Engineer: The target is 50S ribosomal protein L29 from Parvularculaceae, a small protein of the large ribosomal subunit; the sequence here may be one domain of it. The binder is a 94-residue minibinder.
Target sequence: MTDRANAETVREKIAELSDLRLQALAFRVWRAARSKQKKQRSRAMRLAPLFRAELKSRRLVESPAAE
Starting binder: DEFLASIDSPEMRRAAREVVRRIRRRGGRLTEEVAADLARDVVRDSDADRFRAFLRRLRRAHRRGEISEREYQLIHREAFRRAFRIMGPVFSPD

Predicted structure:
Amino acid sequence: MTDRANAETVREKIAELSDLRLQALAFRVWRAARSKQKKQRSRAMRLAPLFRAELKSRRLVESPAAE
Amino acid sequence: DEFLASIDSPEMRRAAREVVRRIRRRGGRLTEEVAADLARDVVRDSDADRFRAFLRRLRRAHRRGEISEREYQLIHREAFRRAFRIMGPVFSPD
Repeated sequence: MTDRANAETVREKIAELSDLRLQALAFRVWRAARSKQKKQRSRAMRLAPLFRAELKSRRLVESPAAE
Repeated sequence: DEFLASIDSPEMRRAAREVVRRIRRRGGRLTEEVAADLARDVVRDSDADRFRAFLRRLRRAHRRGEISEREYQLIHREAFRRAFRIMGPVFSPD
């Protein structure tokens, strides 16, 4: 299967998450991105942009005064 | 390792107790702004184990009825919003 098809499936699953669950899973992705294990780290780095985009769209990342 | 992890952040356990105390003193008047201030006092670095210890204690306080579901969700949200701001570089390639 292509990486594009996997990314689309993952986006759909992320979009279905509650805010609390989204934040918790995104944090686990953050931790995995700092892992010494290359496989974990590589997967986390592929997932991180998807989680970041959803967090930002829901305004779940602290920002300076939004305009 | 799990035993050591449960001990790893006594300061965060104390910080969570203090946050709960401050929430209870407000008598249900917790706002997003106050919650963000409380979160900033606790979440000051990217130490994932310390952050998890704080959240675990906050959830425990909620299960014990020491804070309401609304208060729990608000602090949880603001703590993560703060944590993700500190961790911003993790979501970017080097």
What does the site look like?

Analyst: It is a greasy strip edged with positive charge. Target helices supply Leu20, Ala26, Phe27, Trp30 and Leu55, with Arg31, Arg34 and Arg52 close by, and a loop adds Arg59, Leu60 and Val61. The starting binder covers it mostly with its helices 4 and 5. These structures and binding calls are all computed; none is a measurement.

Engineer: The first mutant carries one replacement in helix 5, p.Met87Leu. How does it fare?

Analyst: It is predicted to bind more weakly than the starting design, which stays the running best. Binder Met87 packs against target Phe27 and Trp30. With leucine the model no longer settles on a trustworthy pose. Both side chains are hydrophobic, so polarity cannot be the reason; methionine's longer, more flexible chain may suit the two aromatic rings better.

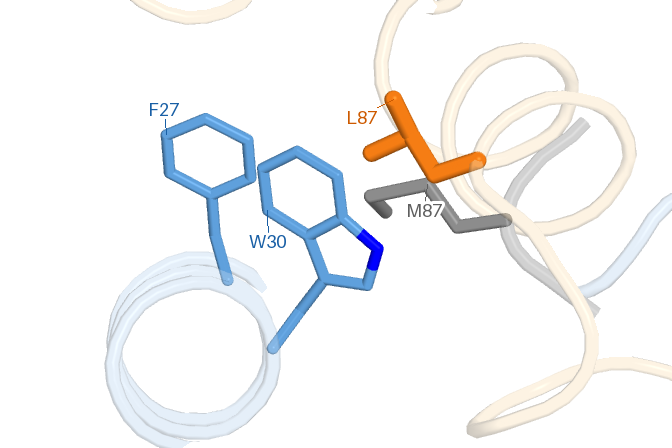
Close-up of p.Met87Leu, with the old side chain in gray, the new one in orange and target residues Phe27 and Trp30 in blue. These views use one predicted model apiece and draw its polar contacts as dashes; the description keeps to bonds found in a majority of the models.

Engineer: At the same position, what about an aromatic ring, p.Met87Phe?

Analyst: This mutant is inferior by the score, and the starting design remains the running best. Phe87 holds no lasting contact with the target, so the packing on target Phe27 and Trp30 is gone. A stiffer, bulkier ring probably fits this spot less well than methionine does.

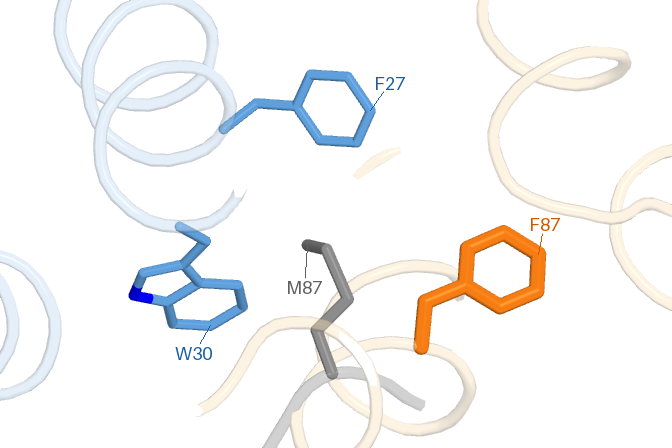
Close-up of p.Met87Phe beside target residues Phe27 and Trp30.

Engineer: The next mutant combines p.Ser46Trp, in a loop, with p.Arg82Asn, p.Phe84Ser and p.Val90Met, all in helix 5. What is the call?

Analyst: Predicted affinity is far lower, so the starting design is kept. Before the change, binder Phe84 packs on target Gln23, Ala26, Phe27, Leu55 and Val61, Arg82 pairs with the acid Glu62, Val90 rests on Trp30, and Ser46 only grazes Trp30. The mutant's pose is too uncertain to read new contacts. Losing a large aromatic and a positive charge together plausibly hurts, but nothing here separates the four replacements.

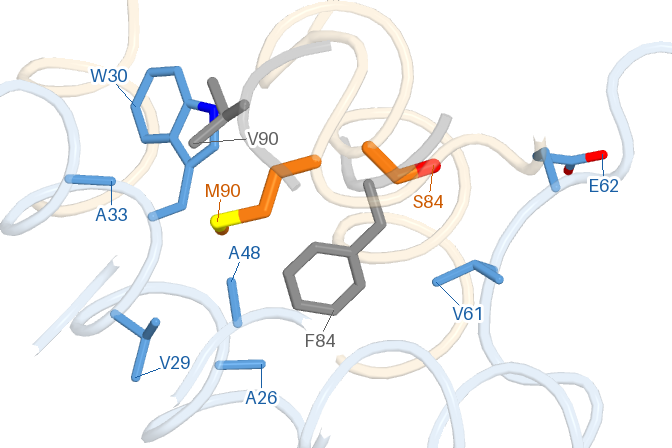
Close-up of p.Val90Met and p.Phe84Ser, with target residues including Ala26, Trp30, Val61 and Glu62.

Engineer: Now p.Asp49Glu and p.Phe51Ile in helix 4, with p.Phe84Trp and p.Gly88Glu in helix 5. What happens?

Analyst: This mutant is predicted to bind more tightly, and all four replacements carry forward as the running best. The pose shifts. Asp49 has no steady partner, whereas Glu49 packs on target Trp30 and forms a salt bridge with target Arg31. Trp84 packs on target Arg52, Leu55 and Val61, giving up Phe84's contacts with Gln23, Ala26 and Phe27. Ile51 loses Phe51's contact with target Phe27, but binder Leu55 now packs there. Glu88 just grazes target Arg52. There are costs too: binder Arg40 loses its salt bridge with Glu62, and Arg77 its backbone hydrogen bond to Gln23. An acid beside target arginines is a sensible gain, though the credit cannot be divided.

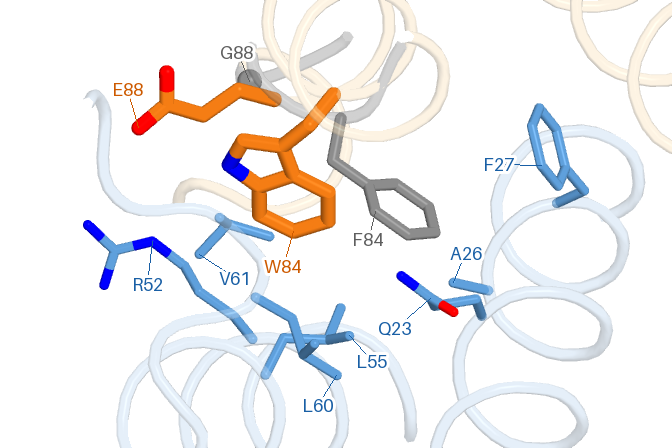
Close-up of p.Phe84Trp and p.Gly88Glu, with target residues including Phe27, Arg52, Leu55 and Val61.

Engineer: From that running best, the next mutant takes p.Val42Leu in helix 3, p.Glu49Ala and p.Arg52Leu in helix 4, and p.Met87Asp in helix 5. Does it help?

Analyst: No, the replacements are together predicted to impair binding severely, and the running best stands. Glu49 gives up its salt bridge with target Arg31, and Met87 its packing on Phe27 and Trp30. Binder Arg52 packs on target Phe27 but also lies near the like charges of Arg28 and Arg31. Val42 touches nothing on the target. No dependable pose emerges. A charged aspartate in place of methionine, facing two aromatics, is a likely contributor, not a proven one.

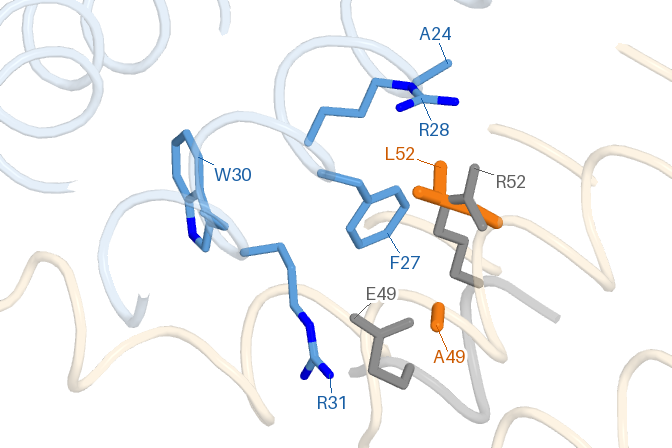
Close-up of p.Arg52Leu and p.Glu49Ala, with target residues including Phe27, Arg28, Trp30 and Arg31.

Engineer: Next come p.Glu32Thr in helix 3, p.Glu49Met and p.Leu55Asn in helix 4, and p.Glu88Ala in helix 5. Where does this mutant land?

Analyst: By the score it is far inferior, and the running best is unchanged. Glu49 holds target Arg31 and Trp30, binder Leu55 packs on target Phe27, Glu88 only skims target Arg52, and Glu32 has no steady contact. The mutant's interface cannot be modelled with confidence. Methionine cannot form the salt bridge, and asparagine is more polar than the leucine it replaces; either could matter.

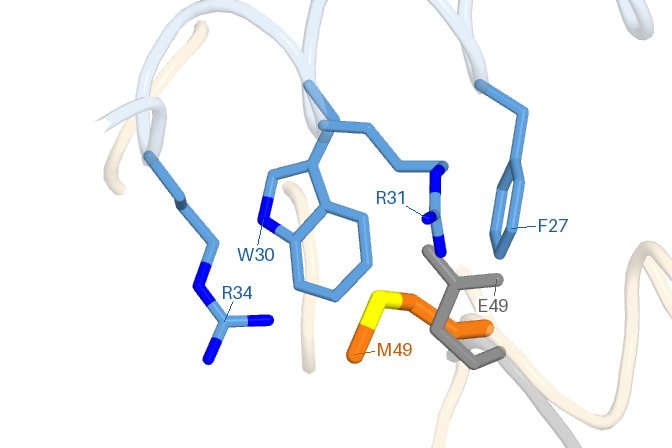
Close-up of p.Glu49Met, with target residues Phe27, Trp30, Arg31 and Arg34.

Engineer: Another mutant takes p.Glu49Lys in helix 4, with p.Trp84Arg, p.Glu88Asp and p.Val90Ala in helix 5. What is predicted?

Analyst: Much weaker binding, so nothing is carried forward. The residues being replaced include Glu49 with its salt bridge to target Arg31, Trp84 on target Arg52, Leu55 and Val61, and Val90 on Trp30. Again the model finds no reliable pose. Two new positive charges facing an arginine-rich surface are expected to hurt, although the smaller Ala90 may also play a part.

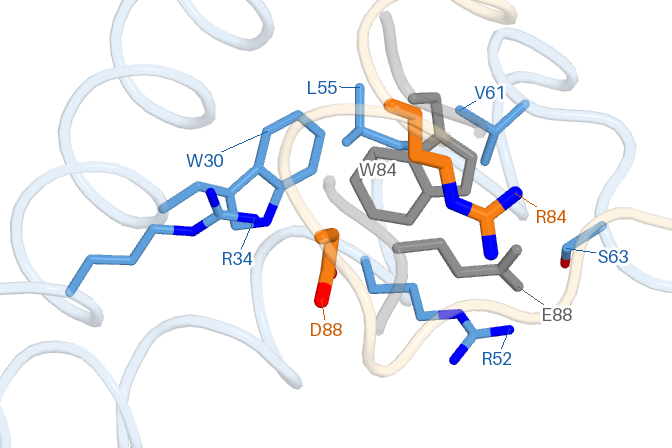
Close-up of p.Trp84Arg and p.Glu88Asp, with target residues including Arg52, Leu55 and Val61.

Engineer: Now a single replacement in helix 5, p.Ile86His. What does it do?

Analyst: Predicted affinity is higher, and His86 joins the running best. Ile86 has no steady contact with the target, and His86 merely brushes Trp30. Elsewhere, binder Glu49 and Arg52 both gain packing on target Arg31. The direct contacts of residue 86 do not explain the improvement well.

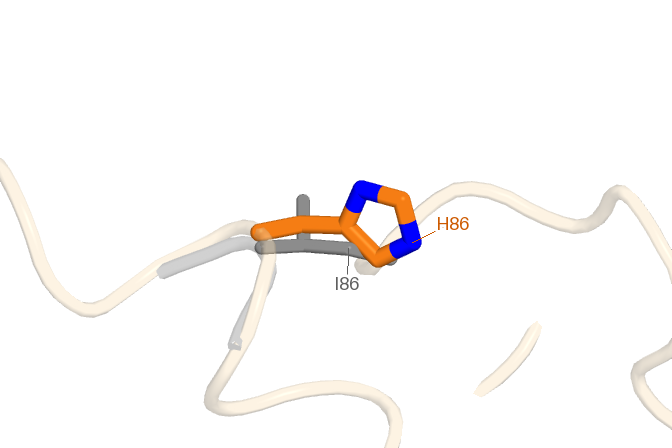
Close-up of p.Ile86His, where no target residue is close enough to be drawn.

Engineer: With His86 in place, the next mutant has p.Glu49Asp in helix 4, plus p.Phe80Leu and p.Arg85Leu in helix 5. Is it an advance?

Analyst: It is expected to hurt badly, and the running best stays. Glu49 now bridges both target Arg31 and Arg34. Phe80 packs on target Gln23, Ala26, Phe27, Leu55 and Val61, while Arg85 pairs with Glu62. With the replacements in, the pose is not credible. Aspartate keeps the charge but is shorter, and leucine at 85 has no charge to offer Glu62; which loss matters most is open.

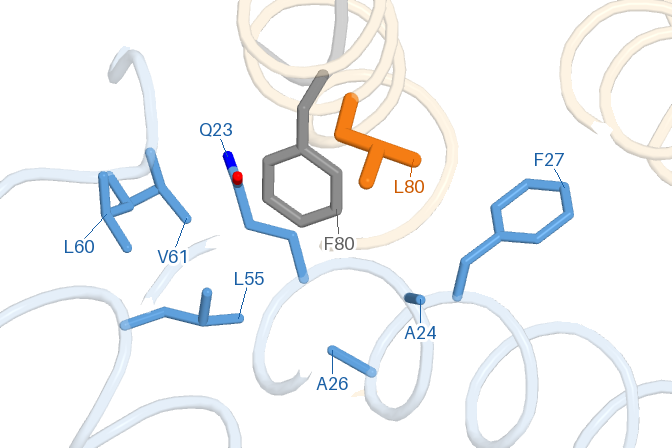
Close-up of p.Phe80Leu, with target residues including Gln23, Ala26, Phe27 and Leu55.

Engineer: Staying in helix 5, the next mutant has p.His76Tyr, p.Phe80Met, p.Arg81Met and p.Arg85Lys. How does it compare?

Analyst: It is predicted to bind far more weakly than the running best, which is retained. His76 packs on target Leu20 and Gln23 and hydrogen-bonds to Gln23. Arg81's side chain hydrogen-bonds to the backbone of target Arg59. Methionine at 81 cannot replace that bond, and at 80 it removes an aromatic ring from a greasy pocket. Lys85 at least keeps its charge. The pose is lost, so these remain suspicions.

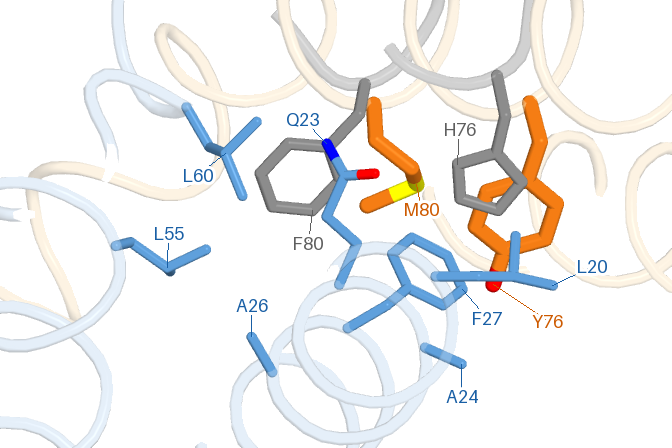
Close-up of p.Phe80Met and p.His76Tyr, with target residues including Leu20, Gln23, Phe27 and Leu55.

Engineer: What of p.Glu49Ala and p.Leu55Val in helix 4, with p.Arg81Phe and p.Phe91Tyr in helix 5?

Analyst: Binding is predicted to be greatly impaired, and the running best holds. At stake are Glu49's salt bridges with target Arg31 and Arg34, binder Leu55's packing on Phe27, and Arg81's bond to the backbone of Arg59. Phe91 also packs broadly, on target Ala26, Val29, Trp30, Ala48, Phe51 and Arg52. No firm pose survives. Ala49 and Phe81 both discard polar contacts, which probably contributes; tyrosine's own effect at 91 stays unresolved.

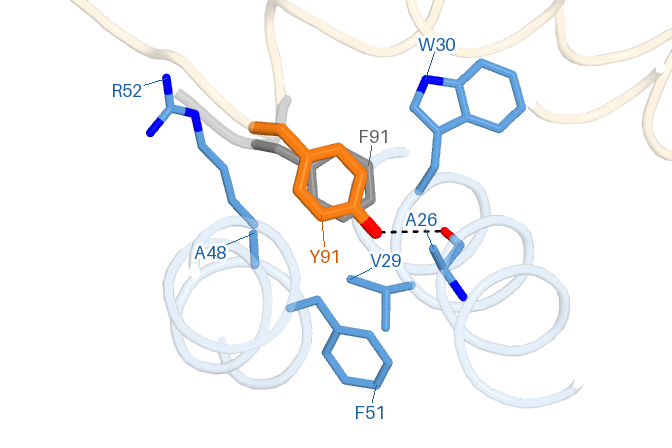
Close-up of p.Phe91Tyr, with target residues including Ala26, Trp30, Phe51 and Arg52.

Engineer: The next mutant puts p.His76Lys, p.Phe80Tyr and p.Ala83Gly into helix 5. What is its standing?

Analyst: Far below the running best in predicted affinity, so it is dropped. His76 touches target Leu20 and Gln23, Phe80 fills the hydrophobic patch around Phe27 and Leu55, and Ala83 packs on Phe27. The mutant has no pose worth reading. Tyr80 keeps the ring but adds a polar hydroxyl, which may sit poorly among greasy neighbours. Glycine also tends to loosen helices.

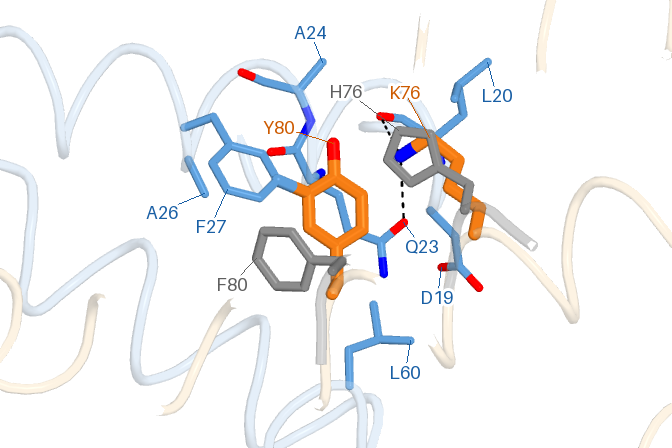
Close-up of p.Phe80Tyr and p.His76Lys, with target residues including Leu20, Gln23, Ala26 and Phe27.

Engineer: Then p.Phe3Leu in helix 1, with p.Gln73Glu and p.Arg77Thr in helix 5. What follows?

Analyst: These are together predicted to improve binding, and all three enter the running best. Arg77 only skims target Gln23 and Leu60, whereas Thr77 hydrogen-bonds to Gln23. Glu73 still packs on target Leu20, as Gln73 does. Residue 3 has no steady contact either way. Arg81 adds a hydrogen bond to the backbone of Leu60. A small polar threonine appears to suit Gln23, but the gain belongs to the set.

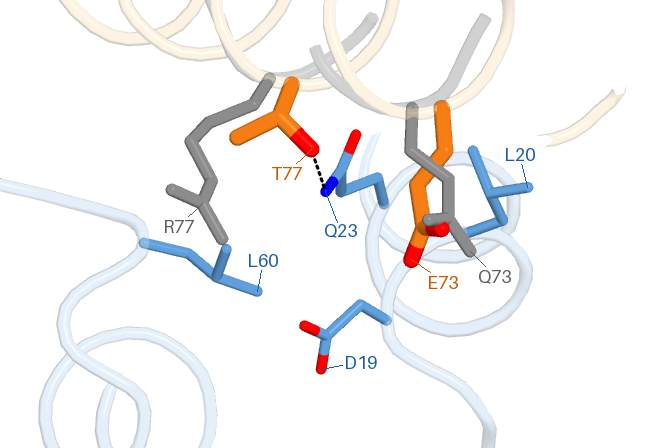
Close-up of p.Arg77Thr and p.Gln73Glu, with target residues Asp19, Leu20, Gln23 and Leu60.

Engineer: What about p.Ile7Pro in helix 1, p.Arg57Asn in helix 4 and p.Ser92Ala in a loop?

Analyst: Predicted affinity is essentially unchanged, so the running best is not replaced. Residues 7 and 57 have no steady target contact before or after, and residue 92 grazes target Arg52 in both versions. With so little contact altered, a flat result is unsurprising. Proline inside a helix is still a risk for folding, which this comparison does not settle.

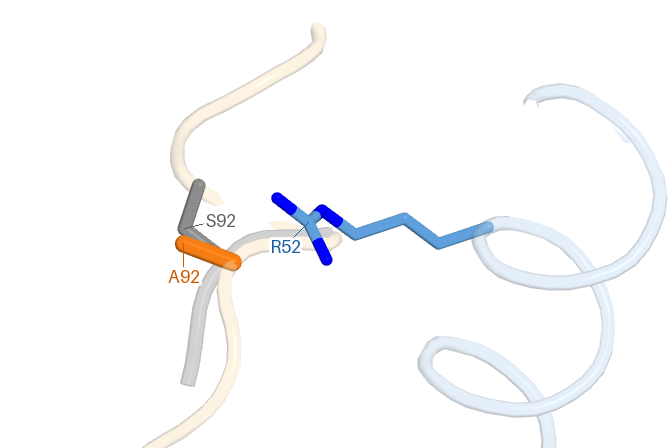
Close-up of p.Ser92Ala beside target residue Arg52.

Engineer: Next, p.Glu49Lys and p.Arg52Asp in helix 4, with p.Met87Ile in helix 5. What is the prediction?

Analyst: Far weaker binding; the running best stays. Here the contacts can be read. Lys49 loses the salt bridges with target Arg31 and Arg34 and barely reaches Trp30. Asp52 still packs on target Phe27 and gains a salt bridge with Arg31, yet that does not rescue the mutant. Ile87 keeps Trp30 but loses Phe27. Arg81 drops its bond to the Leu60 backbone, and binder Arg56 ends up near the like charge of Arg31. Reversing the charge at 49 is a likely factor.

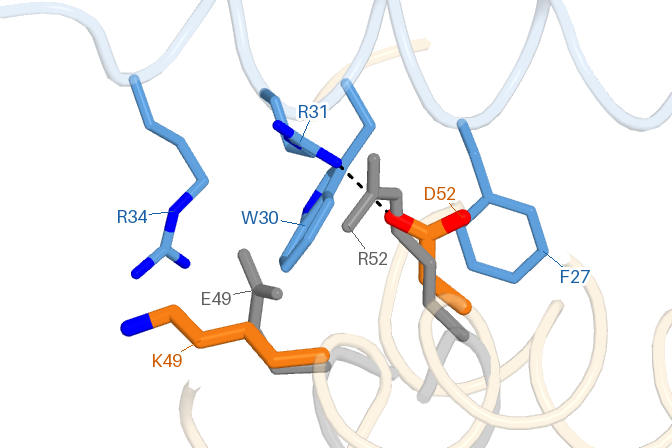
Close-up of p.Arg52Asp and p.Glu49Lys, with target residues Phe27, Trp30, Arg31 and Arg34.

Engineer: And p.Tyr72Phe alone, in helix 5?

Analyst: It scores about level with the running best, so Tyr72 is kept. Both side chains pack on target Leu20. The ring seems to be what counts here, with the hydroxyl contributing little.

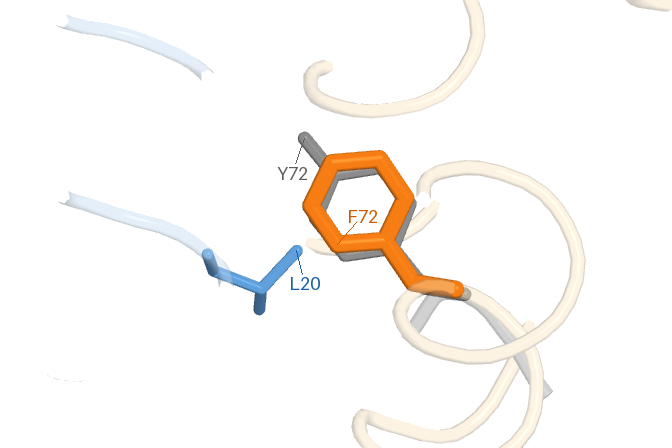
Close-up of p.Tyr72Phe beside target residue Leu20.

Engineer: Which design ends up on top?

Analyst: The one carrying p.Phe3Leu, p.Asp49Glu, p.Phe51Ile, p.Gln73Glu, p.Arg77Thr, p.Phe84Trp, p.Ile86His and p.Gly88Glu. It is predicted to bind far more tightly than the starting design, with a confidently modelled interface.
Final binder: DELLASIDSPEMRRAAREVVRRIRRRGGRLTEEVAADLARDVVRDSDAERIRAFLRRLRRAHRRGEISEREYELIHTEAFRRAWRHMEPVFSPD

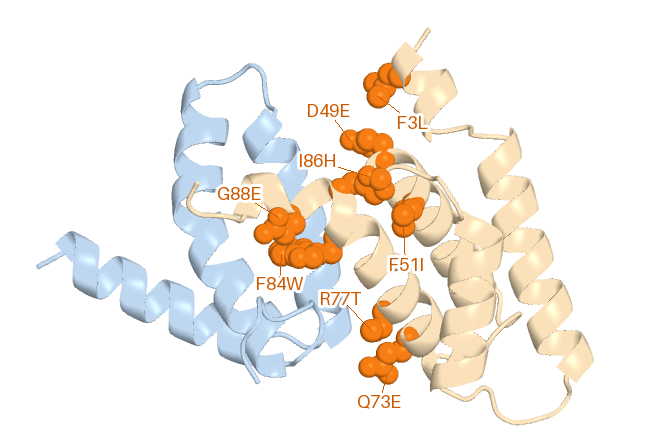
The whole final complex, with the target in pale blue, the binder in pale orange and the side chains that differ from the start as orange spheres.

Engineer: So what does this target want from a binder?

Analyst: The predictions favor a hydrophobic face on helix 5, flanked by well-placed polar groups. Met87 has the clearest support: leucine and phenylalanine each lose on their own, and aspartate and isoleucine appear only in losing sets. Phe80 and Phe91 cover the greasy strip around target Phe27 and Trp30, and every set that alters them loses. Trp84 arrives in a winning set, while serine and arginine there sit in losing ones. Binder Leu55 and Val90 add smaller hydrophobic contacts. Position 72 accepts tyrosine or phenylalanine.

For charge, the predictions favor glutamate at 49, facing target Arg31 and Arg34; alanine, methionine, lysine and aspartate there all occur in losing sets. Arg81 reaches the loop backbone at Arg59 and Leu60, while His76 and Thr77 serve Gln23. What to avoid, on these predictions, is added positive charge facing the target's arginines, polar or shrunken side chains on the greasy strip, and the loss of Glu49. Most of these lessons come from grouped replacements, so single changes at 49, 80, 84 and 91 would test them best.